# Shaping a nanobody against the KH domain of Era

The type-2 KH domain of the GTPase Era from Ehrlichia ruminantium poses a problem of mixed chemistry. Aliphatic side chains on its strands and helix lie close to charged residues and backbone polar groups, so a binder must cover greasy surface without leaving polar atoms stranded. All structures and outcomes here are model predictions, and experiments might tell a different story.

Target: LRHELPYSLSVVTELVEEKEDNSLIIKQVIYVTKGSHKTIILGKKGEMVKKISMESKSDLENILQVKVHLFLFVKVRE

Starting nanobody: EVQLVESGGGVVQPGGSLRLSCVASRISSSSFVAAWYRQTPGNQRDWLATIAGSRFKNYADSVKGRFTVSRDNAKNTVYLQMNSLRPEDTALYYCRDVLGNYWGQGTLVTVSS

Folding the sequences together gives this model.
Amino acid sequence: LRHELPYSLSVVTELVEEKEDNSLIIKQVIYVTKGSHKTIILGKKGEMVKKISMESKSDLENILQVKVHLFLFVKVRE
Amino acid sequence: EVQLVESGGGVVQPGGSLRLSCVASRISSSSFVAAWYRQTPGNQRDWLATIAGSRFKNYADSVKGRFTVSRDNAKNTVYLQMNSLRPEDTALYYCRDVLGNYWGQGTLVTVSS
């Protein structure tokens, strides 16, 4: 996740929850220190963050052997 | 920095039991997705069990019914209860923080008469 960014960032997992169909909901937040860093991570119309999310979801599903619903947000840390 | 420390390994006779512990620092217990693996010399680490959220648990077929994963959120600790141990269970056992991709250094389990 972090290898694609030259800037300091942190990733926090906000929620891990099991659904009735035995899939997992995982919510993670990427914290950046500046609004400009947020813009870079999001990309045009959120294209970059969508790519990161899809790749991370695929990796997690392979590791965990379960379907994962990954929700990835970007916030500026005050 | 996240640190994972496994403990509880040792020598046990076939049919015996052991409980392994994995203590995690600086991880919220509600956000901790932990997995147990084991490794024999010359082989890749084999996945054994995963615990996530409040109640999600999954096991490899080779250990289902014999091993149980659990957690104590107050101690930020994940356990692997191993029952009905066999010589084939002899390995170095690892705990993993799946979401952070951190590994412990392992605890050795030897099942021998």
């Amino acid at each position: 996740l972090r290898h694609e960014l030259p800037y300091s960032l942190s990733v926090v997992t906000e929620l891990v929850e099991e659904k009735e169909d035995n899939s997992l909901i995982i919510k993670q937040v990427i914290y950046v220190t500046k609004g400009s860093h947020k813009t870079i991570i999001l990309g045009k119309k959120g294209e970059m963050v969508k790519k990161i999310s899809m790749e991370s979801k695929s990796d997690l599903e392979n590791i965990l052997q379960v379907k994962v619903h990954l929700f990835l947000f970007v916030k500026v840390r005050e | 920095e996240v640190q994972l420390v496994e403990s509880g390994g040792g020598v046990v006779q076939p049919g015996g039991s052991l409980r392994l512990s994995c203590v995690a620092s600086r991880i919220s217990s509600s956000s901790f997705v932990a997995a147990w693996y084991r490794q024999t010399p010359g082989n890749q680490r084999d996945w054994l069990a995963t615990i996530a959220g409040s109640r999600f648990k999954n096991y490899a077929d080779s250990v289902k019914g014999r091993f149980t994963v659990s957690r104590d959120n107050a101690k930020n600790t994940v356990y692997l209860q191993m029952n009905s141990l066999r010589p084939e269970d002899t390995a170095l056992y690892y705990c993993r923080d799946v979401l952070g991709n951190y590994w412990g250094q392992g605890t050795l389990v030897t099942v021998s008469s």

Numbering runs sequentially along each chain, without an antibody scheme. Every mutation is in the nanobody, and each mutant is compared with the parent sequence, the best design up to that point.

## The hydrophobic face and CDR1

The first mutant changes alanine 52 to valine, arginine 55 to lysine and valine 98 to glycine, and predicted affinity decreases. In the parent, Ala52 of CDR2 rests on target Leu24, Arg55 grazes target Glu18, and Val98 of CDR3 covers the target's helical Ile63 and Leu64. Glycine would strip that cover, but with no reliable pose the cause is uncertain.

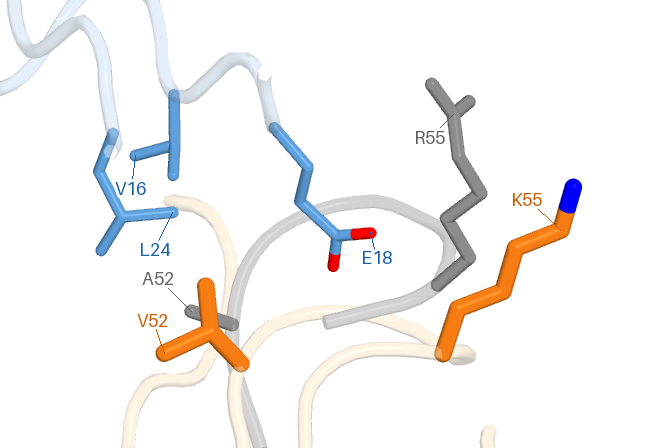
Alanine 52 to valine and arginine 55 to lysine near target Val16, Glu18 and Leu24, with old side chains gray, new ones orange and target residues blue. The close-ups each come from a single predicted structure, whose polar contacts are dashed; the text counts only contacts that most of the models share.

Valine 33 to isoleucine with phenylalanine 56 to tryptophan also lowers predicted affinity. Val33 in CDR1 lies against target Val16 and Leu64, and Phe56 in CDR2 against target Glu18, Leu24 and Val66. Both replacements add bulk and may crowd the interface, though the mutant cannot be placed confidently.

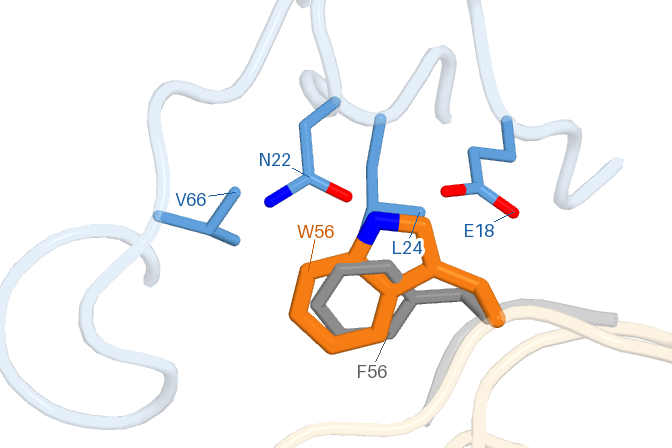
Phenylalanine 56 to tryptophan, overlaid on the parent's pose, with target Glu18, Asn22, Leu24 and Val66.

With serine 31 to aspartate, valine 33 to lysine and threonine 50 to serine, predicted affinity holds level. Ser31 had hydrogen-bonded to the backbone of target Thr13, and Thr50 had brushed target Leu64. Lysine seems ill suited to Val33's greasy surroundings, but no dependable pose emerges to explain the tolerance.

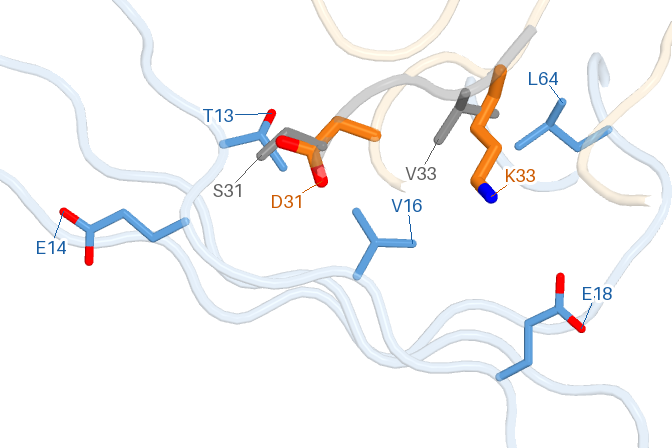
Valine 33 to lysine and serine 31 to aspartate, with target Thr13, Glu14, Val16, Glu18 and Leu64.

Pairing serine 30 to valine with serine 31 to aspartate leaves predicted affinity about the same. Both positions let go of the target, while neighbouring Phe32 settles onto target Thr13, Glu14 and Val16, perhaps compensating.

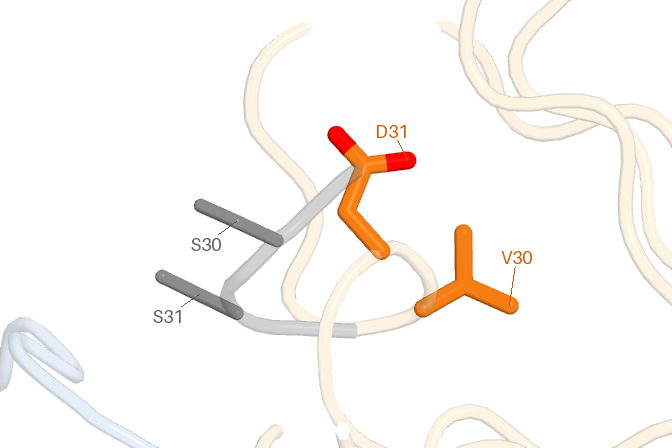
Serine 31 to aspartate and serine 30 to valine, with the parent overlaid on the new pose and no target residue near enough to draw.

## CDR2 along the strand

Glycine 53 to arginine, phenylalanine 56 to valine and lysine 57 to arginine together increase predicted affinity. Where glycine only skimmed target Val16, Arg53 hydrogen-bonds to its backbone, lies across it and bonds through its own main chain to target Glu18. Val56 keeps the backbone bond to Glu18 and trades target Val66 for Asn22. Arg57, like the lysine, makes no lasting contact, but Arg55 now reaches the backbone of target Lys19. The richer polar network plausibly explains the gain, and this mutant becomes the parent.

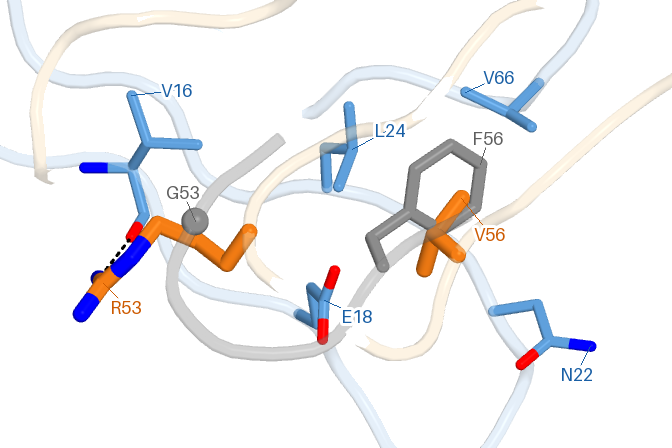
Phenylalanine 56 to valine and glycine 53 to arginine, with target Val16, Glu18, Asn22, Leu24 and Val66.

Predicted affinity decreases with serine 30 to glycine, arginine 53 to asparagine and valine 56 to glutamine. Position 30 loses a faint touch, the shorter Asn53 drops arginine's hydrogen bonds, and polar Gln56 only grazes the surface valine occupied. Ser31, Ala52 and Arg55 also lose contacts, suggesting a general loosening.

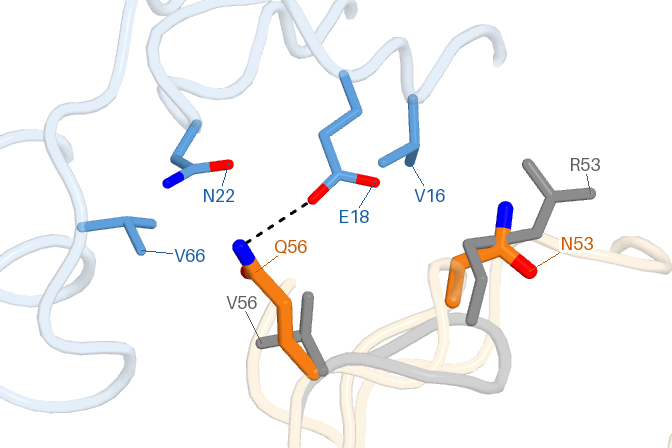
Valine 56 to glutamine and arginine 53 to asparagine, the parent overlaid on the new pose, with target Val16, Glu18, Asn22 and Val66.

## The helix and CDR3

Threonine 50 to glutamine, arginine 96 to lysine and leucine 99 to phenylalanine make little difference to predicted affinity. The longer Gln50 reaches the backbone of target Ile63 and Leu64, and Phe99 adds Leu64 to leucine's contacts with target Thr13, Ile26 and Leu60. However, Lys96 and Val98 both come off target Ile63, so gains and losses may cancel.

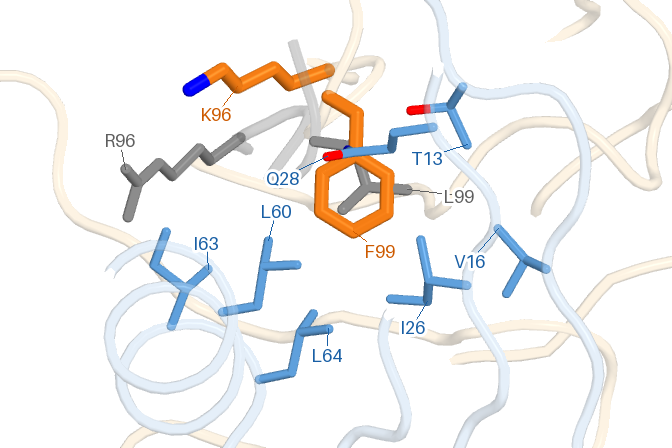
Leucine 99 to phenylalanine and arginine 96 to lysine, with target Thr13, Val16, Ile26, Gln28, Leu60, Ile63 and Leu64.

Arginine 55 to tyrosine with leucine 99 to serine brings a large decrease in predicted affinity. No trustworthy pose remains. Tyrosine may not reproduce arginine's bonds to the backbone of target Glu18 and Lys19, and serine is probably too small and polar for leucine's place against target Ile26 and Leu60.

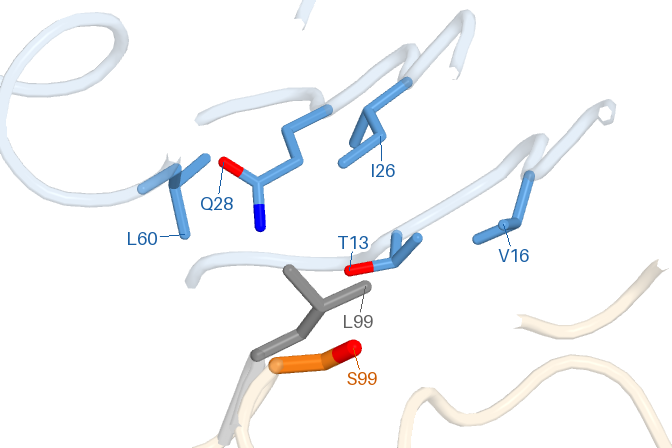
Leucine 99 to serine, overlaid on the parent's pose, with target Thr13, Val16, Ile26, Gln28 and Leu60.

## Around target Glu18 and the adjoining loop

Arginine 55 to histidine, on its own, leaves predicted affinity essentially unchanged. Histidine gives up the side-chain bonds to the target backbone but keeps the packing and main-chain bond at target Glu18. Thr50 and Arg57 find new hydrogen bonds as Ser31 and Leu99 shed contacts. Arginine's reach here appears dispensable.

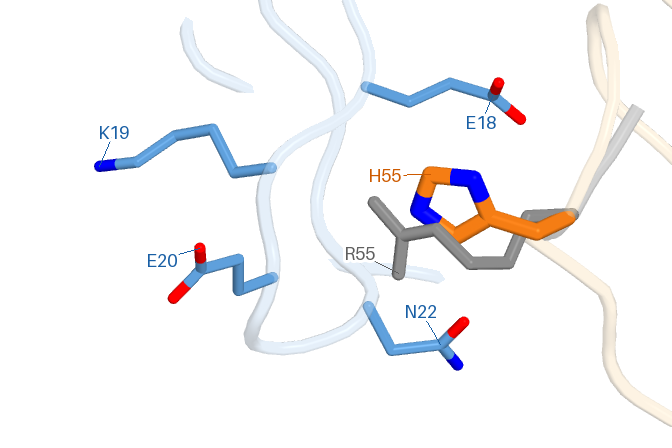
Arginine 55 to histidine, with target Glu18, Lys19, Glu20 and Asn22.

For valine 33 to alanine with arginine 55 to threonine, predicted affinity decreases. Ala33 no longer reaches target Val16, and Thr55 retains only the main-chain bond to target Glu18. Arg53 also slips off Val16. New hydrogen bonds from Tyr37, Thr50 and Arg57 apparently cannot repay the lost packing.

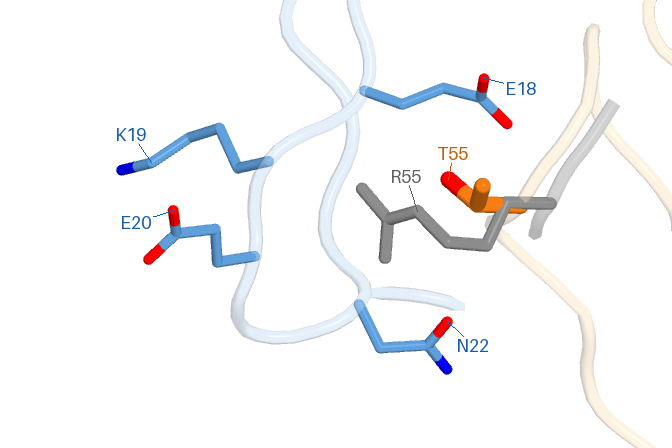
Arginine 55 to threonine, with target Glu18, Lys19, Glu20 and Asn22.

Serine 54 to arginine with valine 98 to threonine raises predicted affinity, and both are carried forward. Arg54 keeps serine's main-chain bond to target Glu18 and lays its positive side chain along that acid. Thr98, shaped like valine, still covers target Ile63 and Leu64. Thr50 and Asn58 gain bonds to the backbone of target Leu64 and Gln65, although Arg53 loses its bond to target Val16. In this new parent, Arg57 forms a salt bridge with Glu18. Neither mutation can be credited separately.

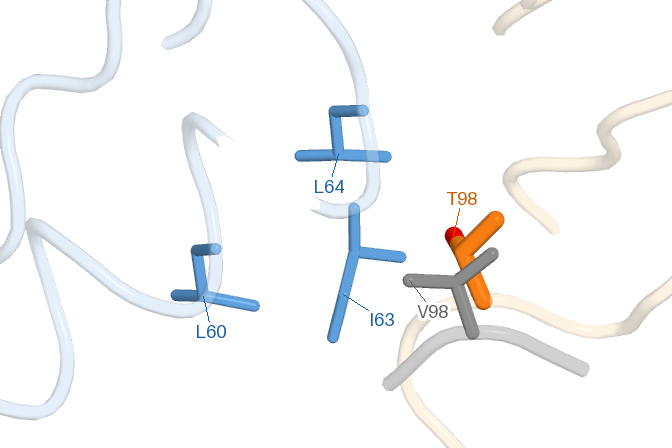
Valine 98 to threonine, with target Leu60, Ile63 and Leu64.

Predicted affinity falls sharply with arginine 55 to asparagine, arginine 57 to histidine and arginine 96 to valine. Asn55 and His57 still hydrogen-bond to target Glu18, but the salt bridge disappears, along with Arg57's bonds to the backbone of target Lys19 and Ser23. Val96 falls short of target Ile63. Both lost charge and lost reach may contribute.

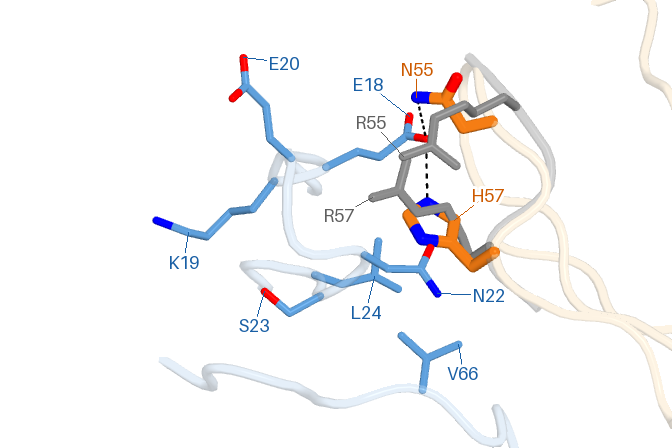
Arginine 57 to histidine and arginine 55 to asparagine, with target Glu18, Lys19, Glu20, Asn22, Ser23, Leu24 and Val66.

Arginine 53 to asparagine, arginine 54 to histidine and arginine 96 to histidine likewise produce a steep decrease in predicted affinity. The first two arginines flanked target Glu18, and the third leaned on target Ile63. Removing positive charge near an acidic strand is a plausible cause, but there is no credible pose to inspect.

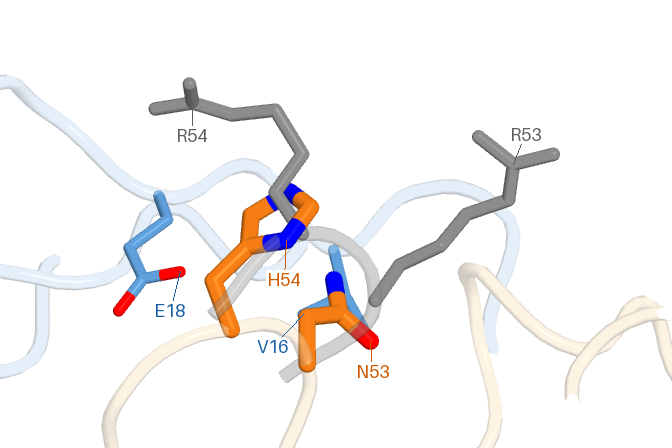
Arginine 54 to histidine and arginine 53 to asparagine, with target Val16 and Glu18.

## The base of CDR2 and the CDR1 edge

With threonine 50 to alanine, alanine 52 to lysine and arginine 96 to leucine, predicted affinity decreases greatly. Alanine lacks the hydroxyl for Thr50's bond to the backbone of target Leu64, lysine may not fit where Ala52 meets target Glu18, and Arg96's contact with target Ile63 is put at risk. The pose is too uncertain to distinguish these explanations.

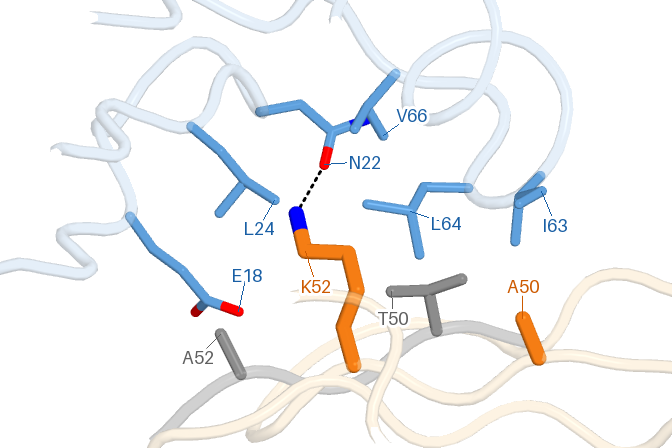
Alanine 52 to lysine and threonine 50 to alanine, with target Glu18, Asn22, Leu24, Ile63, Leu64 and Val66.

Serine 31 to leucine increases predicted affinity and enters the parent sequence. By now the serine only brushes target Thr13, whereas leucine nestles against target Leu15, and Leu99 regains target Ile26. This mutation is made alone, so the gain belongs to it, probably through added hydrophobic burial.

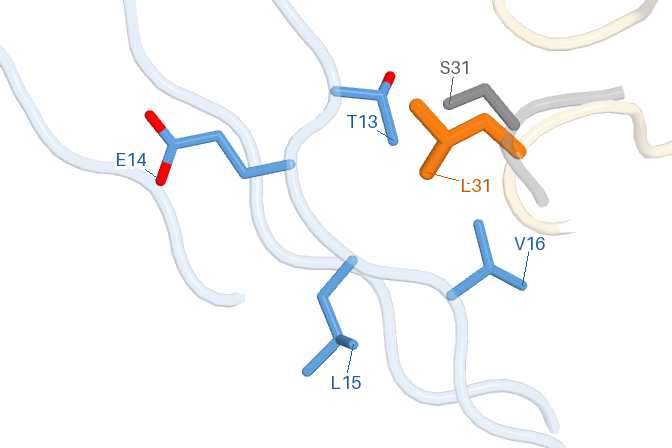
Serine 31 to leucine, with target Thr13, Glu14, Leu15 and Val16.

Leucine 31 to phenylalanine, arginine 55 to aspartate and arginine 96 to threonine cause a large drop in predicted affinity. No convincing pose is found. The ring may fit target Leu15 less well, aspartate could be repelled by target Glu18 and Glu20, and threonine may not reach target Ile63.

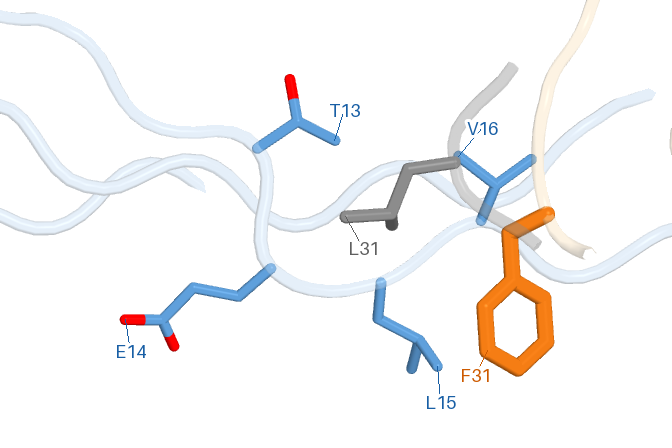
Leucine 31 to phenylalanine, overlaid on the parent's pose, with target Thr13, Glu14, Leu15 and Val16.

When threonine 50, alanine 52 and arginine 54 each go to tyrosine, predicted affinity decreases markedly. The nanobody shifts, perhaps to accommodate the rings. Tyr50 sits on target Ile63 and Leu64 without threonine's hydrogen bond, and Tyr52 moves from target Glu18 to Val16 and Leu24. Tyr54 leaves the target, and Arg53 loses its bond to Glu18. Fresh Leu99 contacts apparently do not compensate.

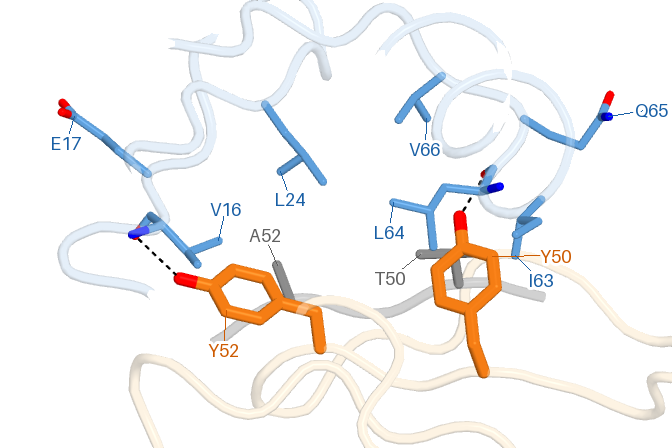
Alanine 52 to tyrosine and threonine 50 to tyrosine, with target Val16, Glu17, Leu24, Ile63, Leu64, Gln65 and Val66.

## The whole interface

The best design carries Leu31, Arg53, Arg54, Val56, Arg57 and Thr98. Its predicted affinity is far above the starting nanobody's, with moderate confidence in the modelled interface.

Final sequence: EVQLVESGGGVVQPGGSLRLSCVASRISSSLFVAAWYRQTPGNQRDWLATIARRRVRNYADSVKGRFTVSRDNAKNTVYLQMNSLRPEDTALYYCRDTLGNYWGQGTLVTVSS

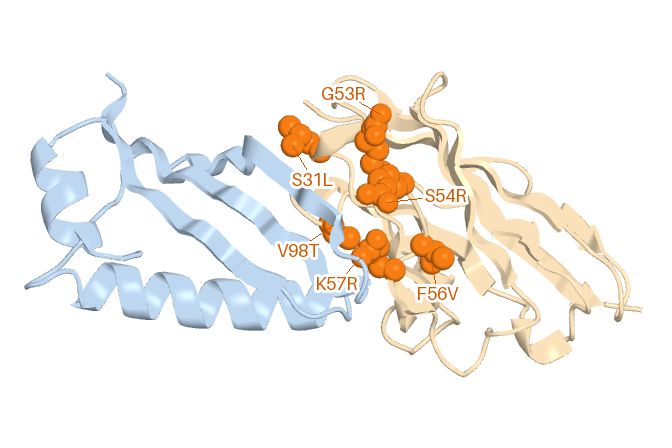
The final complex, target pale blue and nanobody pale orange, with side chains that differ from the start as orange spheres.

The predictions favor an arginine-rich CDR2 around target Glu18, with main-chain bonds from nanobody positions 53 to 55 and Arg57 providing a salt bridge and bonds to the nearby target backbone. Position 55 also accepts histidine. Small residues suit positions 50 and 52, with Thr50 and Asn58 bonding to the backbone at the end of the target's helix.

On the hydrophobic face, they favor Leu31 against target Leu15, Val33 against target Val16 and Leu64, a valine-shaped residue at 98 over target Ile63 and Leu64, and a sizeable hydrophobe at 99 against target Ile26. Position 96 seems to need a long basic side chain, though it never changes alone. Judging from combined mutations, the things to avoid are stripping several arginines from CDR2, placing an acid near target Glu18, crowding positions 50 and 52, and shrinking the side chains at 33, 98 and 99.